# Recognition of a family 19 glycoside hydrolase by a nanobody

The target is a glycoside hydrolase family 19 protein from Hyphomicrobiales.

Target sequence: MNMYLGDTRLLIEAGRERGLLRNQMAYVLATSYHETAHTMKPINEMGGEKYLRSKKYWPYIGRGYVQITWSENYVKAGKVLGVDFVSKPELLLKPEYAAPIIIAGMVEGWFAGDDKA

Starting nanobody, numbered sequentially along the chain: QVQLVETGGGLVQAGGSLRLSCVASGGTSSIEVMGWFRQAPGKERDFVAGIEWRDGSSYYQDSVKGRFTISRDNAKNTVYLQMNSLKPEDTAVYYCKAQTDPPGRSFGPRSVWGRGTLVTVSS

Modelled complex:
């Protein structure tokens, strides 16, 4: 893994600060790489405006390294950081917000990602 | 799980054409959007074109508009990229992507990637 690709070091530092286990960190990095088209930068889900407006979760479309989606999850993320992502959803495209969110999700068990263990 | 296999890459002269194919298999009913990305040596993987699986609406990176066409054949679970008027800067490994919606209110759409197919455009 290229440690200098996109926000890889930022994610590693954020995970270490929160005490992620090695397998949790590996999941965060692999998921981020996979879901961001190998850029390791927070992005929107793919789709045109018509498609995105048709989703039941519109306008709270997939954003960030982990593609956080649905108003309920935007609220949950907002509570973690004291940020109103419901009013300003585009903030989830900024690494300073997106990185703590995927890390908090691992710590708090949001992803059911440990079901692979 | 959805699997994607790209074919159709190769060596072509500038100004030439190629058609890429991507066959999807496995749980394909969950596919919502398909697309093509490319990665040139030393560069980030970039979006090229996408297509909504249900209605066929398509989207393109500006640099390929008018030269590339994405299309689908739902009966064959296949997406195509017709590449015309190829330029040396189109040289890249081309990757097929499927975006799927998991059931329920879990965190959002998931990506599935193919292994890639190499396109080399010589001047």
């Amino acid at each position: 893994m290229n440690m200098y690709l996109g926000d890889t070091r930022l994610l590693i530092e954020a995970g270490r600060e929160r005490g992620l286990l090695r397998n949790q960190m590996a999941y965060v990095l692999a998921t981020s790489y996979h879901e961001t088209a190998h850029t390791m930068k927070p992005i929107n889900e793919m789709g045109g405006e018509k498609y995105l407006r048709s989703k039941k979760y519109w306008p709270y479309i997939g954003r960030g390294y982990v593609q956080i989606t649905w108003s309920e999850n935007y609220v949950k993320a907002g509570k973690v950081l004291g940020v109103d992502f419901v009013s300003k959803p585009e903030l989830l495209l900024k690494p300073e917000y997106a990185a703590p969110i995927i890390i908090a999700g691992m710590v708090e068990g949001w992803f059911a990602g440990d079901d692979k263990a | 799980q959805v699997q994607l296999v790209e074919t159709g890459g190769g060596l072509v002269q500038a100004g030439g054409s190629l058609r890429l194919s991507c066959v999807a298999s496995g749980g394909t009913s969950s596919i919502e959007v398909m697309g093509w990305f490319r990665q040139a040596p030393g560069k980030e993987r970039d979006f090229v074109a996408g297509i909504e699986w249900r209605d066929g609406s398509s989207y393109y990176q500006d640099s390929v508009k008018g030269r590339f066409t994405i299309s689908r054949d739902n009966a064959k679970n296949t997406v195509y990229l017709q590449m015309n008027s190829l330029k040396p800067e189109d040289t890249a490994v081309y990757y097929c992507k499927a975006q799927t919606d998991p059931p329920g209110r879990s965190f959002g759409p998931r990506s599935v990637w193919g292994r890639g197919t190499l396109v080399t455009v010589s001047s």

All structures and binding outcomes here are predictions from modeled interfaces, not measurements.

## CDR2 and the CDR3 anchors

The D55N substitution is predicted to be neutral. In CDR2, the binder's Asp55 forms a salt bridge with target Lys50, whereas the uncharged asparagine finds no lasting partner. A new salt bridge between binder Arg110 and target Asp114 may compensate, or the exposed ion pair may simply be worth little. The starting design remains the incumbent, the best design so far.

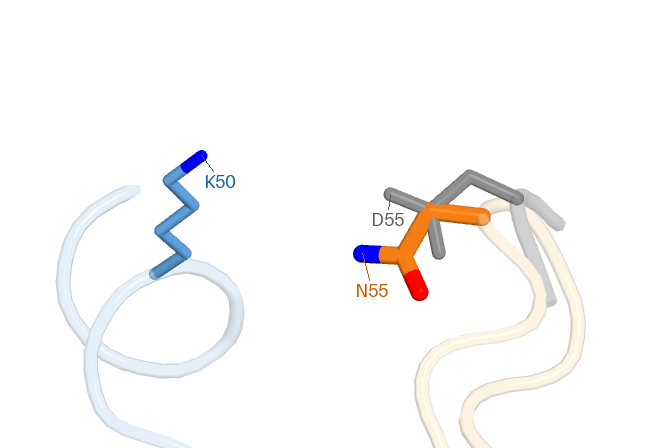
D55N near target Lys50, with the old side chain in gray, the new one in orange and target residues in blue. Each close-up shows one of several predicted models, with close polar atoms joined by dashes; the text goes by what most predictions agree on, which may be fewer bonds.

R54S/Q99T is computed to be highly unfavorable and yields no reliable model of the complex. The binder's Arg54 has no persistent target contact, but Gln99 in CDR3 hydrogen-bonds to target Glu45 and the Met46 backbone while resting against Met46. Threonine may be too short for this role, although the two substitutions cannot be separated.

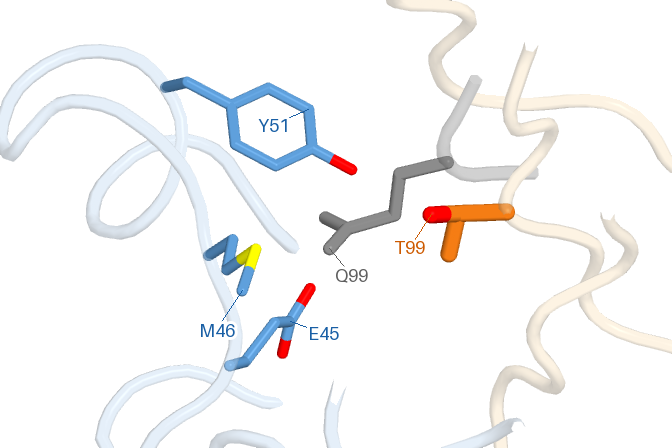
Q99T with target Glu45, Met46 and Tyr51.

The mutant Y59F/S111D is far inferior by the score, and its placement is uncertain. In the incumbent, CDR2 Tyr59 lies over target Gly47 and Gly48 and hydrogen-bonds to the Gly48 backbone. CDR3 Ser111 bonds through its backbone to target His34 and Glu35, with a further bond to Glu35. Phenylalanine lacks the tyrosine hydroxyl, while aspartate would bring negative charge up to a glutamate.

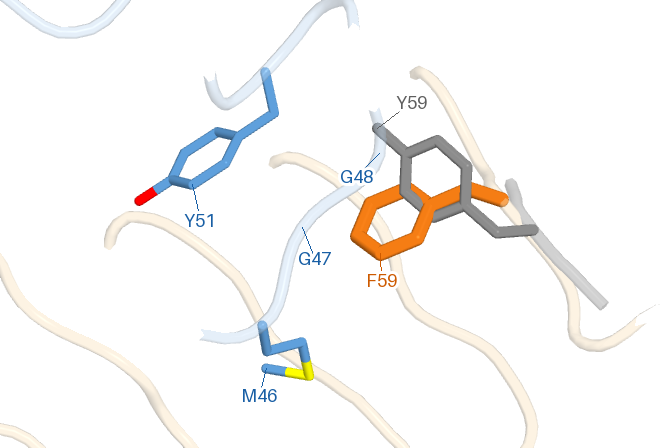
Y59F with target Met46, Gly47, Gly48 and Tyr51.

G35Q/F107H is predicted to destabilize the complex severely, leaving no dependable binding mode. The binder's Gly35 in CDR1 only grazes target Met46, whereas Phe107 in CDR3 nestles among target Val66, Ile68, Asn73, Trp110 and Phe111. A polar histidine probably suits this largely hydrophobic pocket poorly, and glutamine may crowd position 35.

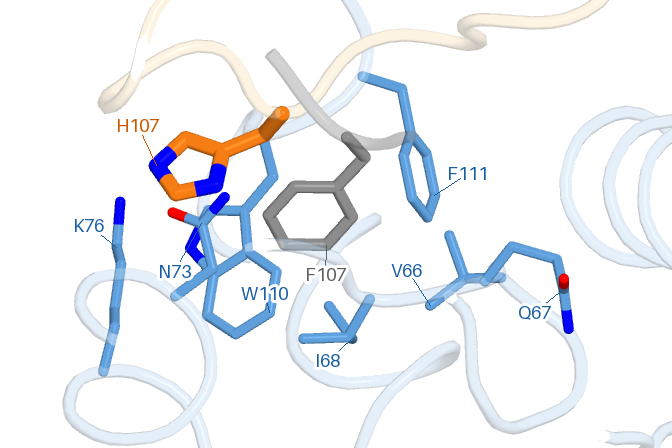
F107H among target Val66, Ile68, Asn73, Trp110 and Phe111.

For Q99L/D101W, the prediction is strongly deleterious, with no well-defined complex. Leucine cannot make the side-chain hydrogen bonds of binder Gln99, and tryptophan cannot replace the salt bridge from Asp101 to target Lys55. Both put hydrophobic groups where the target offers polar partners, and either could be responsible.

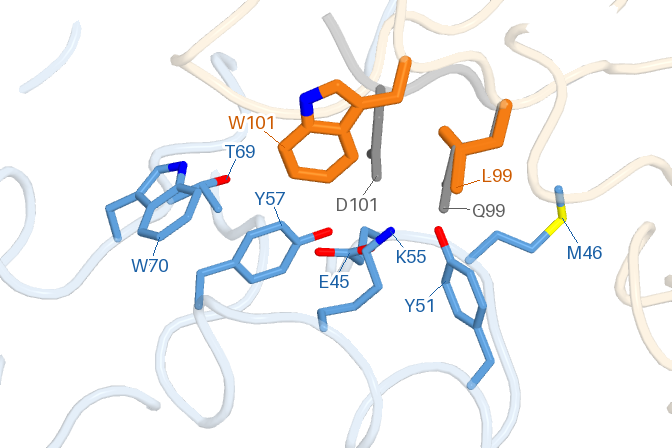
Q99L/D101W laid onto the earlier design's pose, with target Glu45, Met46, Tyr51 and Lys55.

Y59N is predicted to stabilize the complex and becomes the incumbent. Asparagine gives up the tyrosine's packing and hydrogen bond and merely brushes target Gly48, while binder Pro109 gains contact with target Thr69. The local contacts do not explain the gain, though a smaller residue may let the nanobody settle differently. The tyrosine hydroxyl is evidently dispensable, which shifts suspicion in Y59F/S111D toward the aspartate.

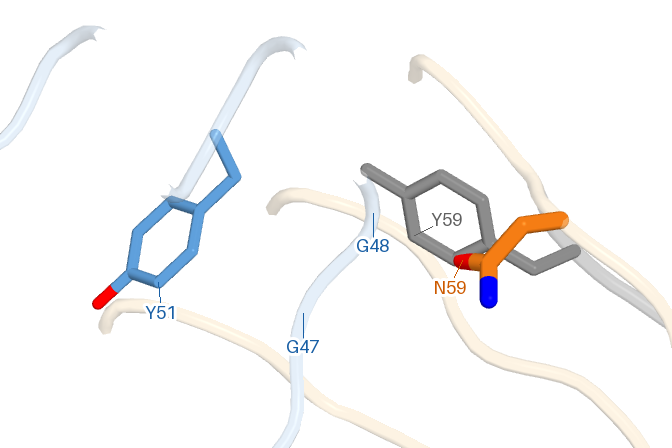
Y59N with target Gly47, Gly48 and Tyr51.

## The CDR3 loop and the contacts around target Tyr51

Against this new incumbent, R105G/F107W is computed to be very unfavorable. The binder's Arg105 lies against target Trp70, pairs with Glu72 and makes a backbone hydrogen bond to Asn73; glycine keeps none of these. Tryptophan at 107 still reaches target Trp110 and Phe111 but loses Val66, Ile68 and Asn73, suggesting that the larger ring cannot enter the pocket as deeply.

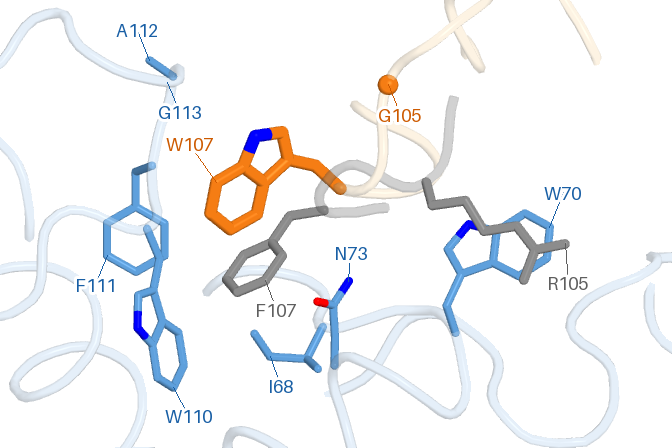
R105G/F107W with target Ile68, Trp70, Asn73, Trp110 and Phe111.

E32L/P109R is much inferior by the score. CDR1 Glu32 lies on target Tyr51 and pairs with Lys55, and leucine does neither. Arginine at 109 trades the proline's packing on target Glu45 and Thr69 for contacts with Thr31, His34 and Glu35, including a hydrogen bond to Thr31. The nanobody shifts, and its Asp55 and Asp101 also lose their salt bridges, so the new contacts come at the expense of the lysine-bearing patch.

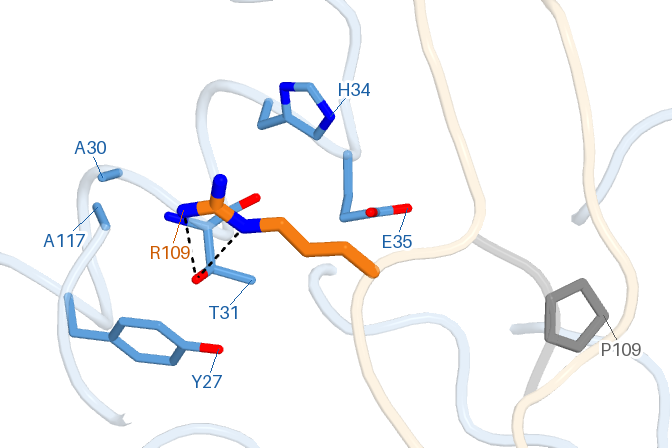
P109R with target Thr31, His34 and Glu35, the old binder laid onto the new pose.

Q99S/R105Y is predicted to be strongly deleterious, and no trustworthy arrangement emerges. Serine is polar but probably too short to bridge target Glu45 and Met46, and tyrosine cannot form a salt bridge with target Glu72. Replacing binder Gln99 again accompanies an uncertain complex, though always alongside another substitution.

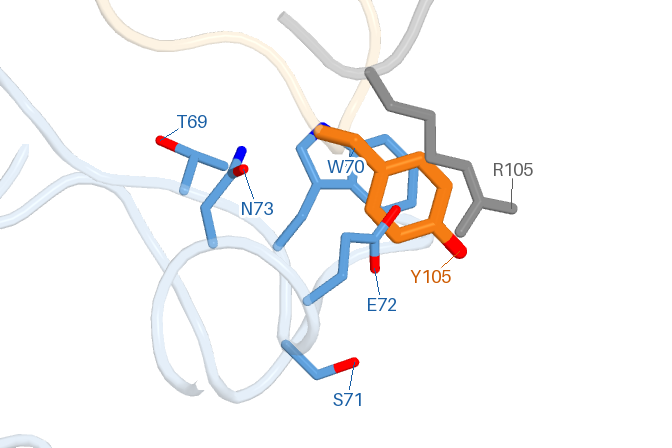
Q99S/R105Y laid onto the earlier design's pose, showing R105Y with target Trp70, Glu72 and Asn73.

With K97I/G108T, the complex is predicted to be greatly destabilized. In CDR3, isoleucine preserves the contact of Lys97 with target Met46, but threonine loses the backbone hydrogen bond between Gly108 and target Gln67. The binder's Pro109 leaves target Glu45 and Thr69, and Gln99 loses its bond to Glu45. New contacts with target Tyr51, Thr69 and Trp70 do not make up the difference. The β-branched threonine may distort the loop, although its effect is not isolated.

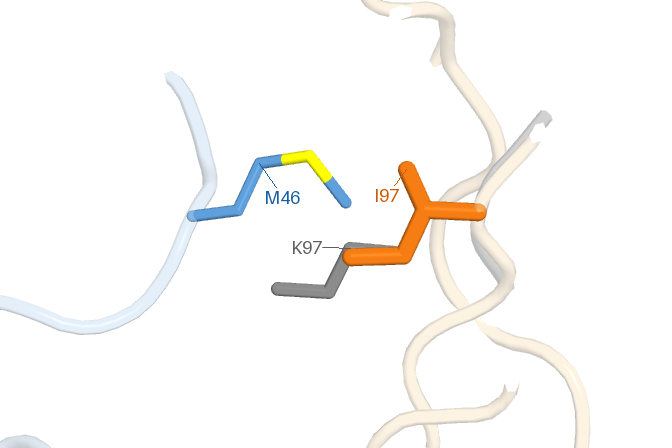
K97I beside target Met46.

E52L is computed to be highly unfavorable. The binder's Glu52 in CDR2 rests against target Tyr51, while leucine has no sustained contact, and the backbone bond from binder Arg105 to target Asn73 also disappears. These modest losses do not fully explain so large an effect, but a hydrophobic residue is clearly no automatic improvement beside an aromatic ring.

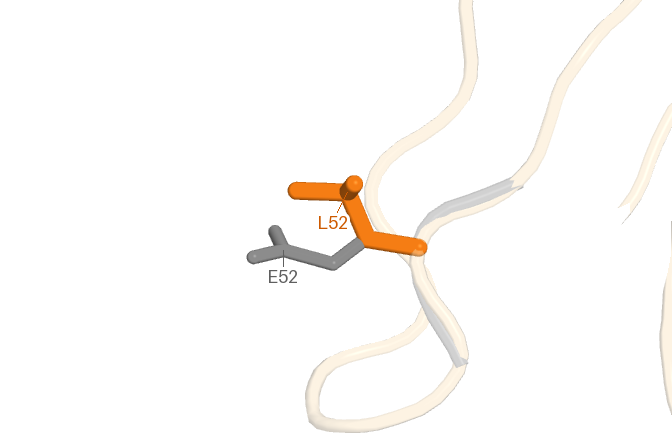
E52L, with the old binder laid onto the new pose and no target residue close enough to be drawn.

## Positions 35 and 111 and the middle of CDR3

S111D is predicted to destabilize the complex drastically, and no reliable model results. The hydrogen bonds from binder Ser111 to target His34 and Glu35 hold it close to a carboxylate, which would be expected to repel aspartate. This substitution alone could therefore account for the outcome of Y59F/S111D.

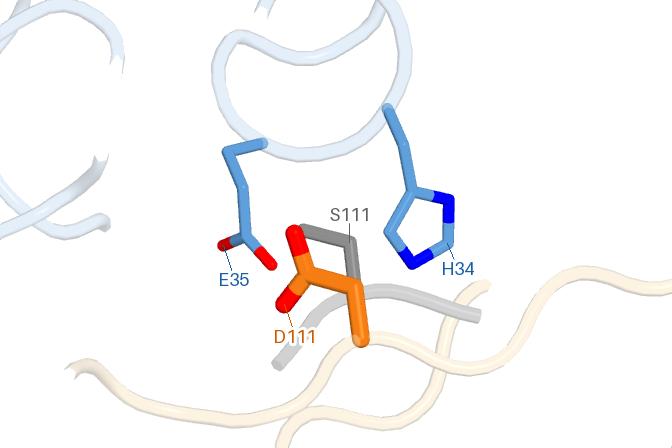
S111D with target His34 and Glu35.

The mutant G35Q/D55A is far inferior by the score. Glutamine adds a hydrogen bond to the target Met46 backbone, and alanine drops the salt bridge to target Lys50. The nanobody moves and makes some new contacts, but its Glu32 loses target Tyr51 and Lys55, and Val33 loses Met46. Since D55N removes the same charge at no predicted cost, added bulk at position 35 is the likelier cause.

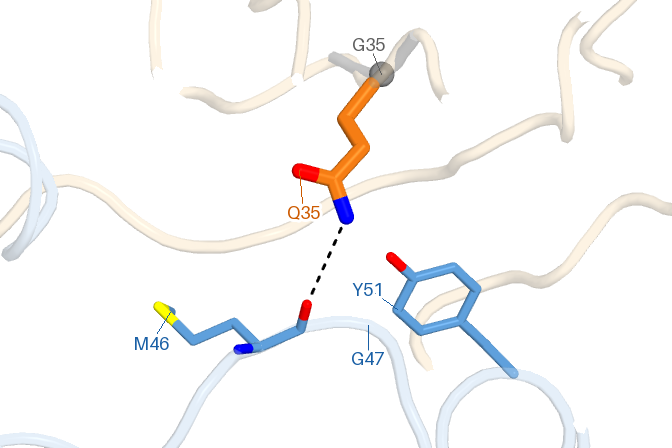
G35Q with target Met46, Gly47 and Tyr51, the old binder laid onto the new pose.

By the score, R105S is about level with the incumbent, which stays in place. Serine surrenders the arginine's contacts with target Trp70, Glu72 and Asn73 and only skims Lys76. The loop appears to compensate: binder Pro109 loses its packing, but Pro102 meets target Thr69, and the Phe107 and Arg110 backbones bond to target Trp110 and Glu35, respectively. Loss of the arginine side chain is thus unlikely to explain R105G/F107W or Q99S/R105Y by itself.

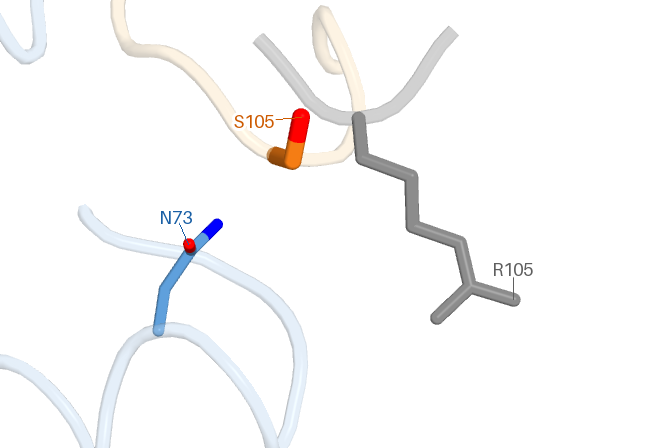
R105S near target Asn73, the old binder laid onto the new pose.

G35S/S106R is predicted to be severely deleterious. Serine at 35 makes no stable contact, and arginine at 106 exchanges light contact with target Trp70 and Asn73 for equally light contact with Asn73, Trp110 and the stretch from Ala112 to Asp114. The binder shifts, and although its Arg110 gains polar partners, Val33, Lys97 and Gln99 all leave target Met46. Even a small side chain at 35 may intrude on the space this methionine needs, but Arg106 could also drive the movement.

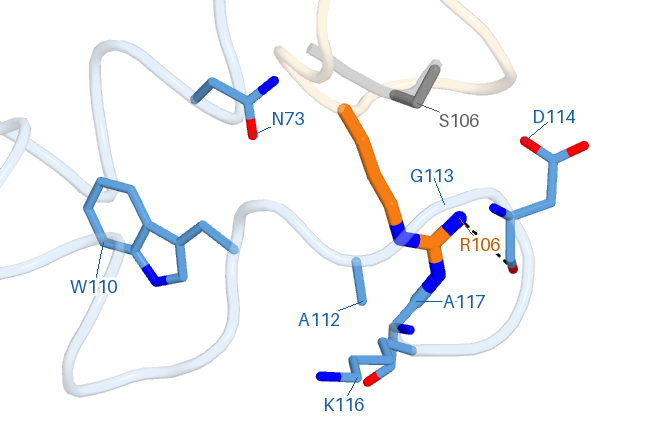
S106R with target Asn73, Trp110, Ala112, Gly113 and Asp114.

The computed effect of G108P/S111L is very unfavorable, with no credible placement on the target. Proline restricts the backbone and lacks an amide hydrogen where binder Gly108 bonds to target Gln67. Leucine puts a bulky nonpolar group in the polar site of Ser111, against target His34 and Glu35. Either could disrupt the fit.

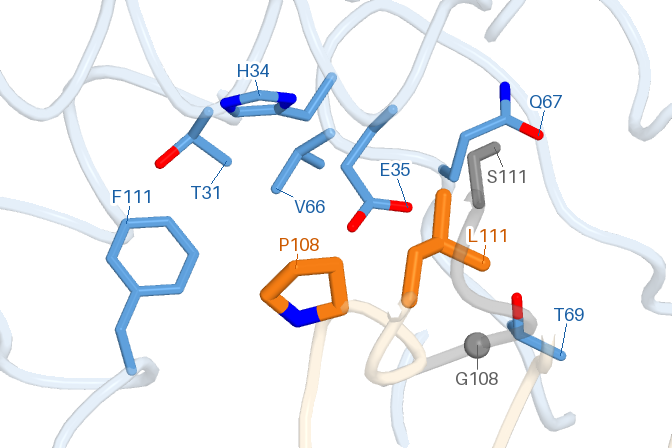
G108P/S111L with target His34, Glu35, Val66, Gln67 and Thr69.

## The CDR3 tip and the surface around target Trp70

S106P/G108S is superior by the score and is carried forward. Proline packs against target Asn73 and Trp110, where Ser106 had only glancing contacts. Serine at 108 gives up the backbone bond to target Gln67 and lies lightly against Val66 and Ala112. The binder repositions: its Arg105 releases target Trp70, Glu72 and Asn73, its Pro102 settles on Tyr57 and Thr69, and its Gly104 backbone bonds to Asn73. Proline may stabilize this loop shape, though credit belongs to the pair. Position 108 evidently needs neither glycine nor the Gln67 bond, so threonine and proline may instead fit poorly because of their shape.

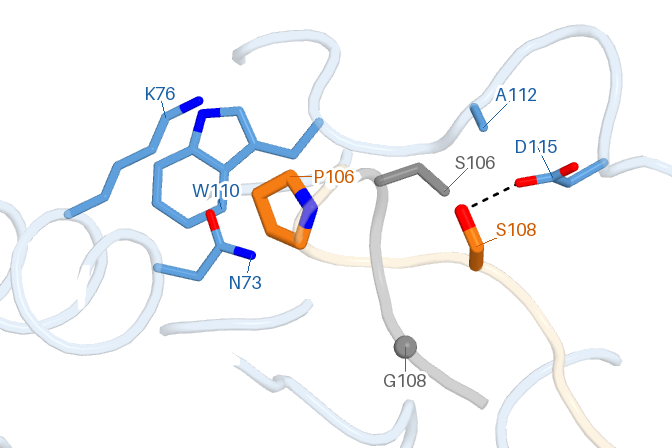
S106P/G108S with target Asn73, Lys76, Trp110 and Ala112, the old binder laid onto the new pose.

P102A/G104L is predicted to be beneficial and becomes the incumbent. Alanine retains the proline's packing on target Tyr57 and Thr69 and adds a backbone hydrogen bond to Trp70, plausibly because the backbone is less constrained. Leucine keeps the backbone bond to target Asn73 and covers Trp70 and Glu72, the surface that binder Arg105 has vacated. The binder's Arg110 also gains a hydrogen bond to target Tyr57. Both substitutions add contacts, so neither can claim the gain alone.

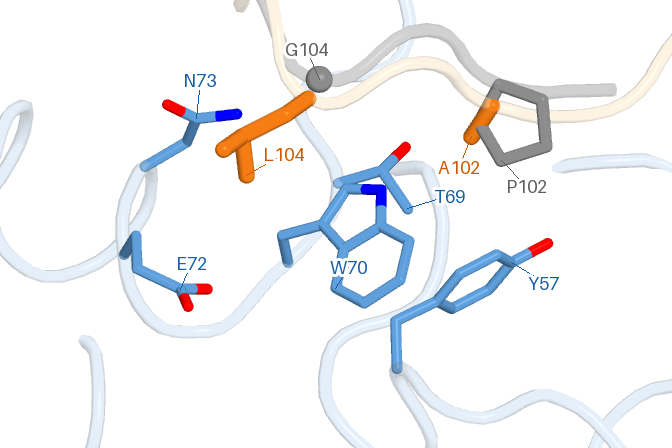
P102A/G104L with target Tyr57, Thr69, Trp70, Glu72 and Asn73.

## The interface as a whole

The best design carries Y59N/P102A/G104L/S106P/G108S. It is far superior to the starting nanobody by the score, and its interface is modeled with confidence.

Its sequence is: QVQLVETGGGLVQAGGSLRLSCVASGGTSSIEVMGWFRQAPGKERDFVAGIEWRDGSSNYQDSVKGRFTISRDNAKNTVYLQMNSLKPEDTAVYYCKAQTDAPLRPFSPRSVWGRGTLVTVSS

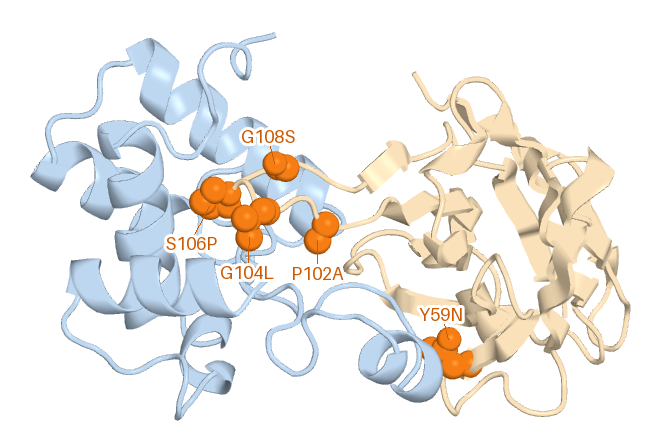
The whole final complex, with the target in pale blue, the binder in pale orange and the side chains that differ from the start as orange spheres.

The predictions favor a binder that encloses target Met46, here with Val33, Phe37, Phe47, Lys97 and Gln99. Glycine at 35 appears to leave room for it, and a long polar side chain at 99 supplies hydrogen bonds to target Glu45 and the Met46 backbone. Nearby, they favor keeping binder Glu52 against target Tyr51, and Glu32 and Asp101 paired with target Lys55. Asparagine is preferred to tyrosine at 59.

In CDR3, the favored design seats Phe107 in a hydrophobic pocket, now lined by target Val66, Ile101, Ile102, Gly105, Trp110 and Phe111. Around this anchor it combines alanine at 102, a hydrophobic leucine at 104, a rigid proline at 106 and a small serine at 108. The binder's Ser111 needs to stay uncharged, and probably small, beside target His34 and Glu35, while Arg110 pairs with target Glu45. Framework residues Glu44, Arg45 and Trp113 extend the interface over the target's stretch from His34 to Lys41, though their roles are untested.

The predictions argue most directly against aspartate at 111 and leucine at 52. On the weaker evidence of paired substitutions, they also discourage any side chain at 35, replacement of Gln99, histidine or tryptophan at 107, arginine at 106 or 109, and threonine or proline at 108. The salt bridges to target Lys50 and Glu72 are predicted to be expendable, and a new contact seems worth little if it pulls the binder off Met46 or Lys55.